Scientist: The target is the DRBM domain of ribonuclease 3 from Leuconostoc mesenteroides subsp. mesenteroides: DFKSRLQERLQTKGSVDIDYQTEKEEQLSDNTQLFEASVSANDKELARGTGKSIKDAEKAAARAALKILED

The starting antibody Fv, numbered sequentially along each chain, is: VH: QVQLVQSGAEVKKPGASVKVSCKASGYTFTKYAMHWVRQAPGQGLEWMGRILPYNGKTKYAPRLQDRVTMTRDTSTSTVYMELSSLRSEDTAVYYCARFYKKSVLEDYTFDYWGQGTTVTVSS VL: DVVMTQSPLSLPVTLGQPASISCKSSQSLPFLGFFDALNWFQQRPGQSPRRLIYKASNRVSGVPDRFSGSGSGTDFTLKISRVEAEDVGVYYCMQSVNARHTFGQGTRLEIK

Folding the sequences together gives this model.
């Protein structure tokens, strides 16, 4: 689970507050929903992700954040 | 244009409470954290806490945690800071300040400050 | 909490001369290995604070180039190459490595 992995990775840096926020909700032409979420550490935005649900968007944001931390 | 307009000066007695407002305009209120910082006369700046207007989640300075409450009203784009059990050392100018939220590889920090609200606690 | 210690606390300077302010933190300020989360603010008499420097050394747009920041880890410096009358005020460093920001005590810059 990318959210759990992100939390574990960030906690090696000390006391880190992790927050997710829904940034966009969009209805696509085929009537499906697209959500965009951001993840922040100590109020600093790390990454964003998209998905067909808020949870999927948050997981995508967490995955993107893990990639940024590897570089 | 981003503006943070605070409520007017207050005079309070010890043991009372004060509630200071900060009305935001010129940006999407729910996208940015709002912080409170105070400054006693002749003293430096003291961070009090912040609220995330998106969900109302707060974080407070440990020294004030038992006495401070921050709330927001998204319909009026206003945050509030309430400090209870006032003491003379709470006499200060209270500022709200917006925390600039951008990618970690870009600019961040307090970019706009309110004009300040003077709270005087005297017997 | 991260303790920020400034020196000197009072800094009288002759117009046109350089000024230097030190800020030391009780713990290292690199945020997630990316940058030092250290800010400098200026507060002119009777005004709200304003940002000068972010990420230890990045000057905010509109801040004169006579202001510069340097340092890393736990030791940081703000320099003013040539002090002008408008530079009178109190200067604060602030850490943003975590959400519980803390300020130094402030350095009062005065023209002597």
């Amino acid at each position: 689970d990318f959210k759990s992995r992100l939390q574990e990775r960030l906690q090696t840096k000390g006391s880190v507050d992790i927050d997710y926020q829904t940034e966009k909700e969009e209805q696509l032409s085929d009537n499906t929903q697209l959500f965009e979420a951001s993840v922040s550490a100590n109020d600093k935005e790390l990454a964003r992700g998209t998905g067909k649900s808020i949870k999927d968007a948050e997981k995508a944001a967490a995955r993107a954040a893990l990639k940024i931390l590897e570089d | 244009q981003v503006q943070l307009v605070q409520s007017g000066a207050e005079v309070k007695k010890p043991g009372a409470s004060v509630k200071v407002s900060c009305k935001a305009s010129g940006y999407t209120f729910t996208k940015y954290a709002m912080h409170w910082v105070r400054q006693a006369p002749g003293q430096g700046l003291e961070w009090m806490g912040r609220i995330l207007p998106y969900n109302g989640k707060t974080k407070y300075a440990p020294r004030l945690q038992d006495r401070v409450t921050m709330t927001r009203d998204t319909s009026t784009s206003t945050v509030y800071m309430e400090l209870s059990s006032l003491r003379s050392e709470d006499t200060a100018v209270y500022y709200c300040a917006r925390f600039y939220k951008k990618s970690v590889l870009e600019d961040y920090t307090f970019d706009y400050w309110g004009q300040g609200t003077t709270v005087t606690v005297s017997s | 909490d991260v303790v920020m210690t400034q020196s000197p606390l009072s800094l009288p300077v002759t117009l046109g001369q350089p000024a230097s302010i030190s800020c030391k933190s009780s713990q290292s300020l690199p945020f997630l290995g990316f940058f030092d989360a250290l800010n400098w603010f200026q507060q002119r008499p009777g005004q709200s604070p304003r940002r000068l420097i972010y990420k230890a050394s990045n000057r905010v747009s509109g801040v004169p180039d006579r202001f510069s920041g340097s340092g890393s880890g736990t030791d940081f410096t703000l320099k003013i190459s040539r002090v002008e009358a408008e530079d009178v005020g109190v200067y604060y460093c602030m850490q943003s490595v975590n959400a519980r920001h803390t300020f130094g005590q402030g350095t009062r810059l005065e023209i002597k």

All structures and binding effects discussed here are computed predictions rather than measurements.

What does H:Tyr54→His do in the heavy chain's CDR-H2?

Colleague: The modelled interface improves, making this the working design. Tyrosine lies against target Gln21 and Thr22 and hydrogen-bonds to the latter. Histidine stays against Gln21 but bonds to target Asp19 instead. H:Asn55 also bonds to Asp19, while H:Lys57 loses its salt bridge there. The smaller ring may allow a better arrangement around that carboxylate.

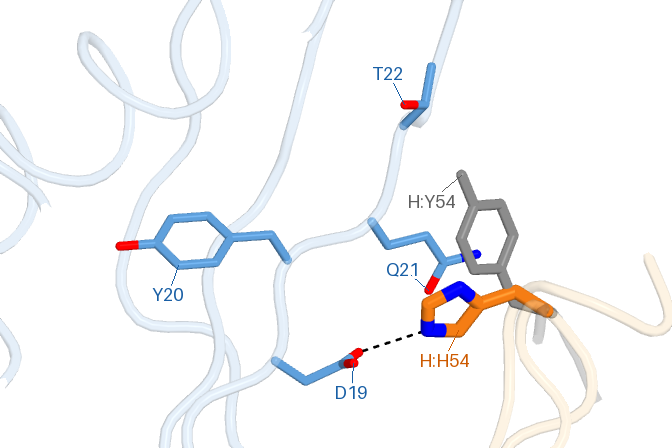
H:Tyr54→His beside target Asp19, Gln21 and Thr22, with the old side chain gray, the new one orange and target residues blue. These views use one predicted model apiece and draw its polar contacts as dashes; the text goes by what most predictions agree on, which may be fewer bonds.

Scientist: What about H:Arg50→Ile/L:Phe34→Met, in CDR-H2 and the light chain's CDR-L1?

Colleague: The modelled interface deteriorates. Isoleucine touches target Asp43 but cannot replace arginine's salt bridge. Methionine only grazes target Ile68, whereas phenylalanine covers both Ile68 and Leu69 on a helix. Either loss could be responsible.

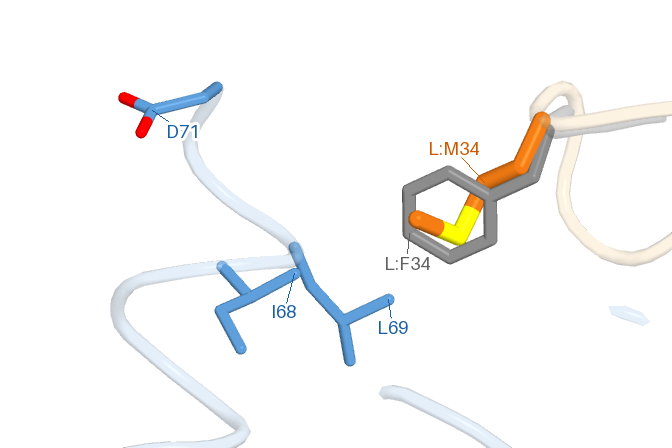
L:Phe34→Met with target Ile68, Leu69 and Asp71.

Scientist: And H:Arg50→Asn alone?

Colleague: That brings a large deterioration in the model. The salt bridge to target Asp43 becomes a hydrogen bond, and added packing by H:Phe99 and H:Tyr108 does not compensate. This acidic loop residue seems to prefer a long, positively charged partner.

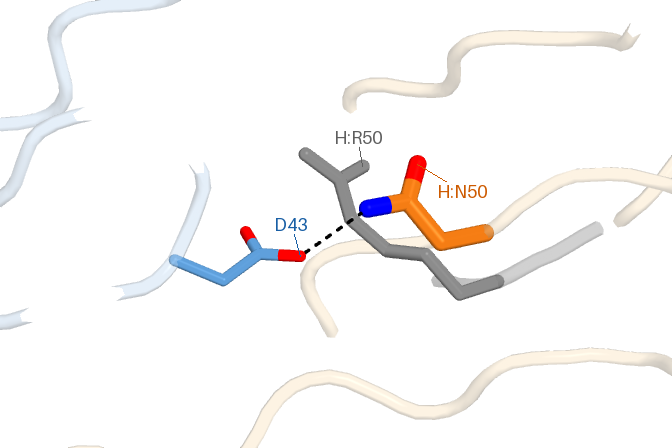
H:Arg50→Asn with target Asp43.

Scientist: How does L:Phe35→Ile fare in CDR-L1?

Colleague: The modelled interface deteriorates sharply. The ring rests against target Lys44, while isoleucine finds no lasting contact. H:Val104 also leaves target Leu46, and L:Val97 loses its backbone hydrogen bond to target Asn42, so the ring may help seat neighbouring loops.

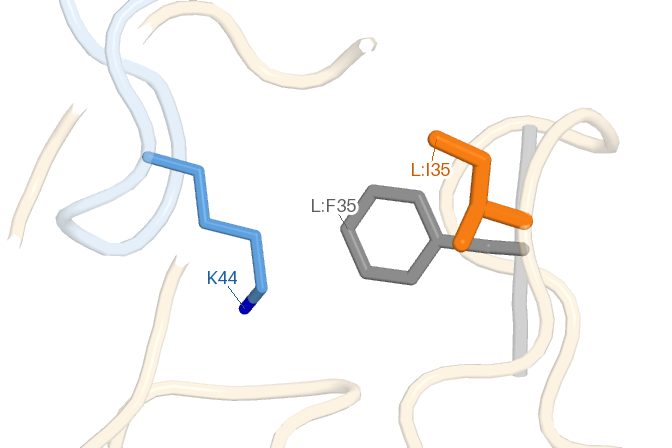
L:Phe35→Ile with target Lys44.

Scientist: What happens with H:Val104→His in CDR-H3?

Colleague: The modelled interface is about as good as before, and valine stays. Valine makes a backbone-to-backbone hydrogen bond with target Glu45 and touches Leu46 on the same strand; histidine merely brushes Glu45. The contacts do not explain why this is tolerated.

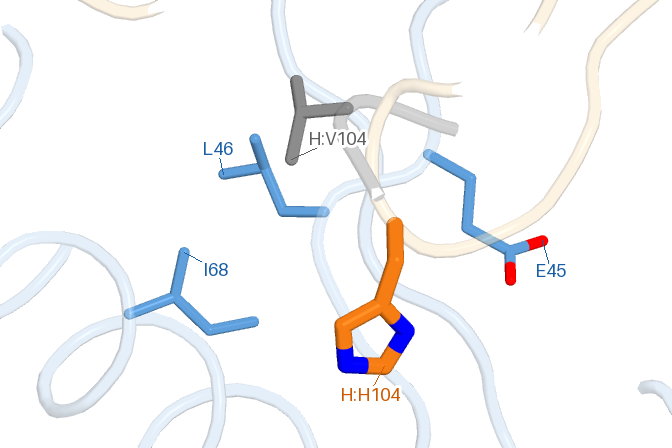
H:Val104→His with target Glu45, Leu46 and Ile68.

Scientist: And H:Ser103→Tyr/L:Leu32→Ile, in CDR-H3 and CDR-L1?

Colleague: Together they make the modelled interface deteriorate. Serine hardly reaches target Glu45, while tyrosine lies against Leu46 and Ile68. However, isoleucine drops target Leu69 while keeping Leu10 and Lys13, and L:Phe35 leaves target Lys44. The losses may outweigh the new packing, though this trial cannot separate the mutations.

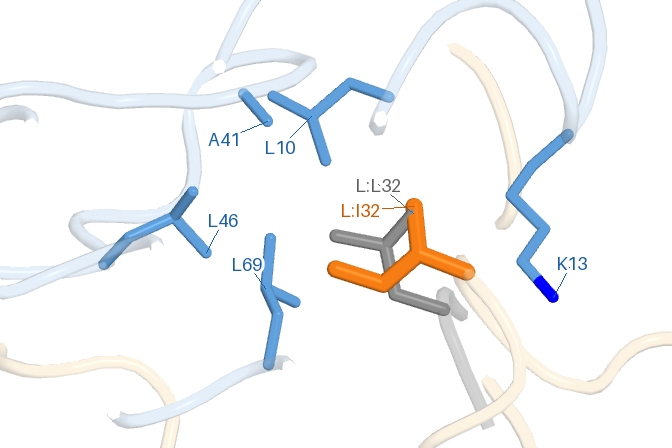
L:Leu32→Ile with target Leu10, Lys13 and Leu69.

Scientist: What does L:Leu32→Gln do by itself?

Colleague: The modelled interface deteriorates here too. Glutamine stays against target Leu10 and hydrogen-bonds to its backbone and to Arg9, but gives up Lys13 and Leu69. L:Phe35 again leaves target Lys44. The new bonds apparently do not repay the lost packing.

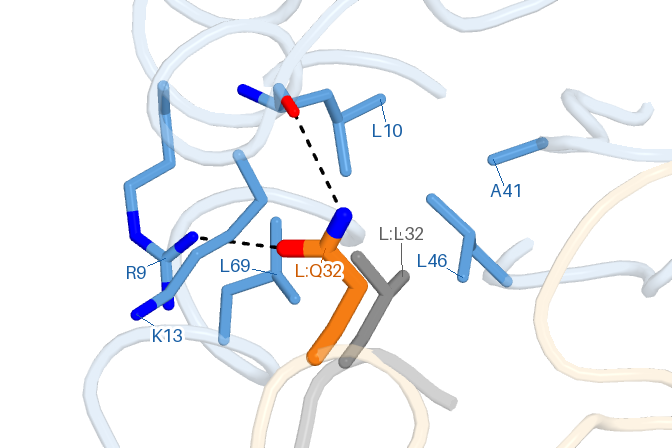
L:Leu32→Gln with target Arg9, Leu10, Lys13 and Leu69.

Scientist: How about H:Arg50→Phe/L:Ser96→Thr, in CDR-H2 and CDR-L3?

Colleague: The predicted deterioration is large. In the working design, arginine pairs with target Asp43 and the serine backbone bonds to target Lys44. The variant cannot be placed reliably on the target, so its contacts are unknown. Losing the charge fits the other H:Arg50 trials, but threonine may contribute.

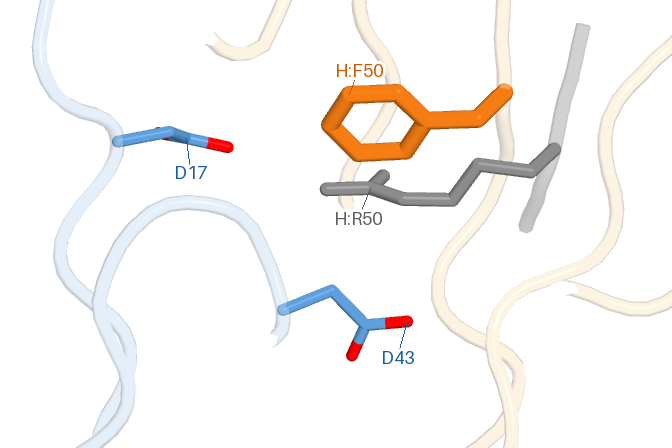
H:Arg50→Phe with target Asp17 and Asp43.

Scientist: What comes of L:Phe31→Ile/L:Ala37→Glu, both in CDR-L1?

Colleague: The modelled interface deteriorates. Glutamate turns alanine's faint contact with target Lys44 into packing and a salt bridge. But isoleucine loses the ring's hold on target Ala41, Asn42 and Lys44, and the L:Val97 bond to Asn42 disappears. The added charge pair seems insufficient to cover those losses.

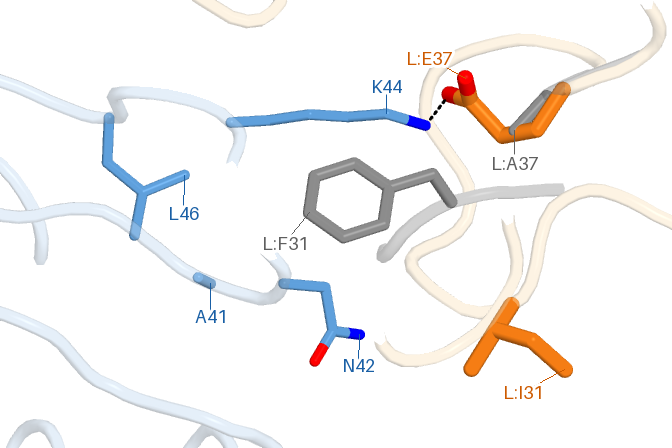
L:Phe31→Ile/L:Ala37→Glu with target Ala41, Asn42, Lys44 and Leu46.

Scientist: And L:Ala99→Ser in CDR-L3?

Colleague: The modelled interface holds about level, so alanine stays. Alanine skims target Asp17, Asn42 and Asp43, whereas serine hydrogen-bonds to Asp17. That bond may only offset the cost of taking the hydroxyl out of water.

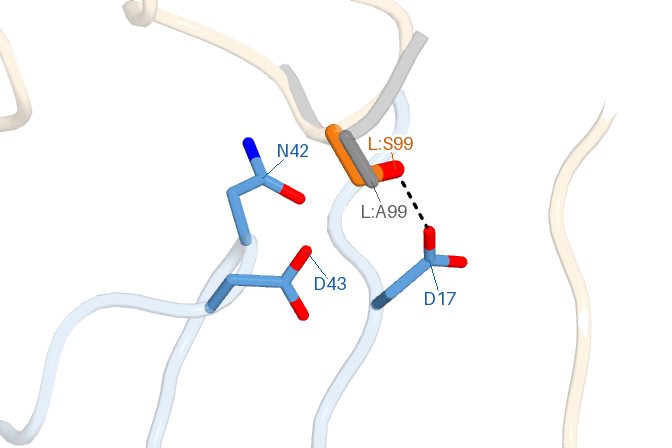
L:Ala99→Ser with target Asp17, Asn42 and Asp43.

Scientist: What about L:Phe31→Leu/L:Phe35→His in CDR-L1?

Colleague: With this pair, the modelled interface deteriorates. Both phenylalanines lie against target Lys44, and neither replacement keeps a stable contact. L:Leu32 also loses target Lys13, and L:Phe34 loses target Ile68, suggesting that the loop as a whole sits less well.

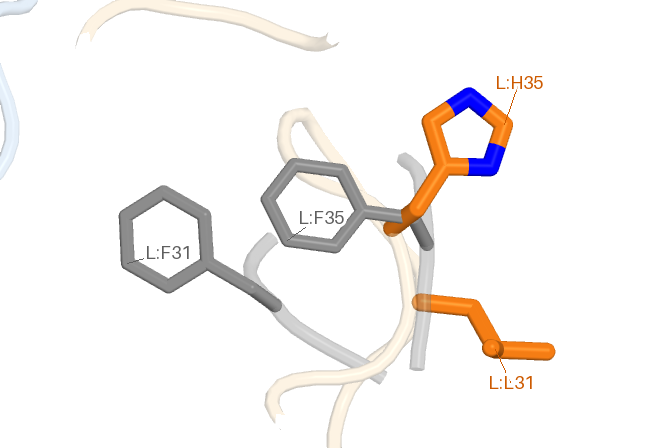
L:Phe31→Leu/L:Phe35→His, with the old binder laid onto the new pose and no target residue close enough to draw.

Scientist: How does L:Phe34→Trp compare, in the same loop?

Colleague: The modelled interface deteriorates. Tryptophan keeps target Ile68 and Leu69 and adds Leu46, so the contacts offer no clear reason. Touching more of the target does not guarantee a better fit.

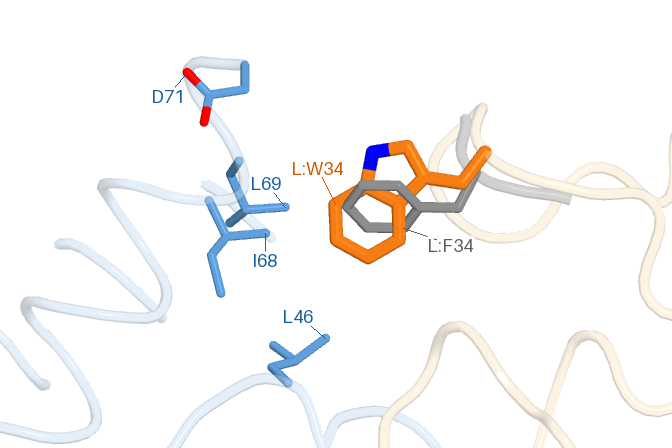
L:Phe34→Trp with target Leu46, Ile68 and Leu69.

Scientist: What does H:Lys102→Asp do in CDR-H3?

Colleague: It improves the modelled interface and joins the working design. The backbone bond to target Glu45 persists, and aspartate now nestles against target Lys44. L:Phe31 gains target Leu46, and the L:Val97 backbone bonds to Lys44. Reversing the charge near that lysine plausibly helps, although no salt bridge to it appears and H:Lys101 ends up near the like-charged target Arg48.

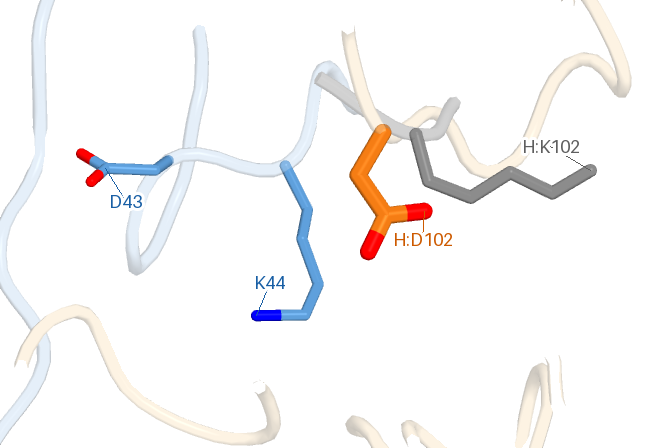
H:Lys102→Asp with target Asp43 and Lys44.

Scientist: And L:Leu32→Glu in CDR-L1?

Colleague: There is little net change in the modelled interface, and leucine stays. Glutamate trades packing against target Leu10 and Lys13 for a salt bridge with Arg9. Unlike isoleucine and glutamine, it keeps target Leu69, which may help explain the tolerance.

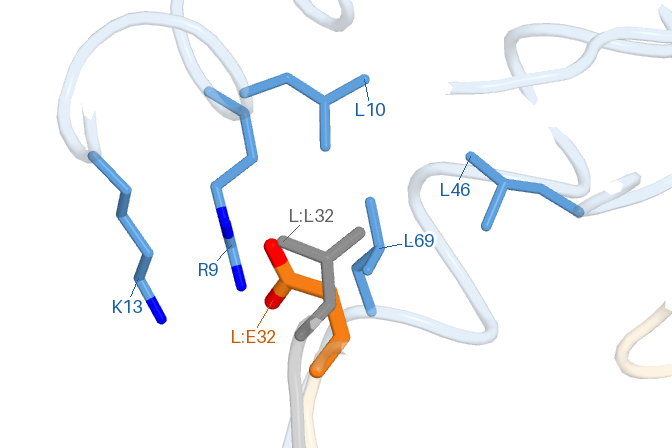
L:Leu32→Glu with target Arg9, Leu10, Lys13 and Leu69.

Scientist: What about H:Leu105→Tyr/L:Ala99→Thr, in CDR-H3 and CDR-L3?

Colleague: The modelled interface improves, and both mutations are kept. Threonine replaces alanine's glancing contacts with hydrogen bonds to target Asp17 and Asn42. Leucine skims target Glu45, Leu46 and Ile68, while tyrosine skims only Leu46. Bonding to Asn42, which serine does not manage, may matter, but neither mutation is tested alone.

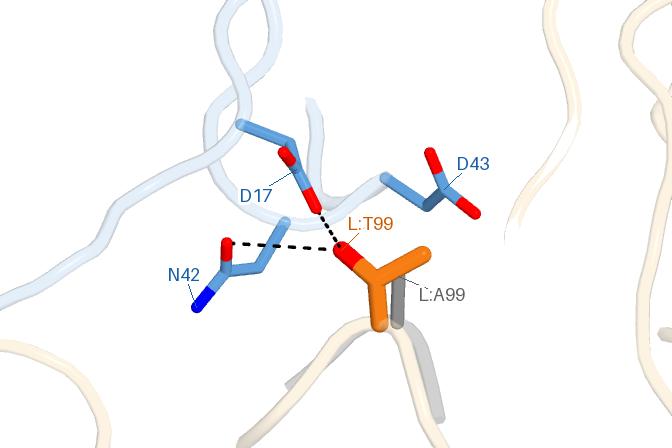
L:Ala99→Thr with target Asp17, Asn42 and Asp43.

Scientist: Which design is best overall?

Colleague: The one carrying H:Tyr54→His/H:Lys102→Asp/H:Leu105→Tyr/L:Ala99→Thr. Its interface is modelled with confidence and improves greatly on the start.

Its sequence is: VH: QVQLVQSGAEVKKPGASVKVSCKASGYTFTKYAMHWVRQAPGQGLEWMGRILPHNGKTKYAPRLQDRVTMTRDTSTSTVYMELSSLRSEDTAVYYCARFYKDSVYEDYTFDYWGQGTTVTVSS VL: DVVMTQSPLSLPVTLGQPASISCKSSQSLPFLGFFDALNWFQQRPGQSPRRLIYKASNRVSGVPDRFSGSGSGTDFTLKISRVEAEDVGVYYCMQSVNTRHTFGQGTRLEIK

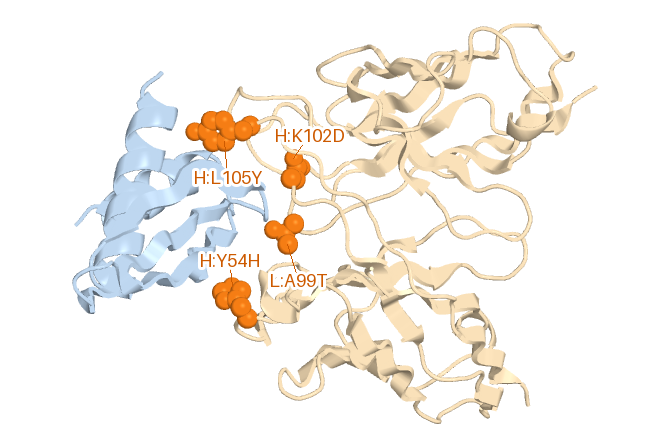
The whole final complex, with the target pale blue, the binder pale orange and side chains that differ from the start as orange spheres.

Scientist: So what does this target want from a binder?

Colleague: The predictions favor polar partners for its aspartates: H:Arg50 for Asp43, H:His54 and H:Asn55 for Asp19, and H:Lys59 and L:Thr99 for Asp17. Target Lys44 is best surrounded by the rings of L:Phe31 and L:Phe35 and the short, acidic H:Asp102, with backbone bonds from CDR-L3 to target Asn42 and Lys44 and from CDR-H3 to Glu45. On the target's helices, the models favor L:Phe34 against Ile68 and Leu69, and a side chain at L:32 that reaches Leu69, whether leucine or glutamate.

They argue against removing the charge at H:50, replacing the CDR-L1 phenylalanines even with a larger ring, or assuming that an extra contact will make up for lost packing.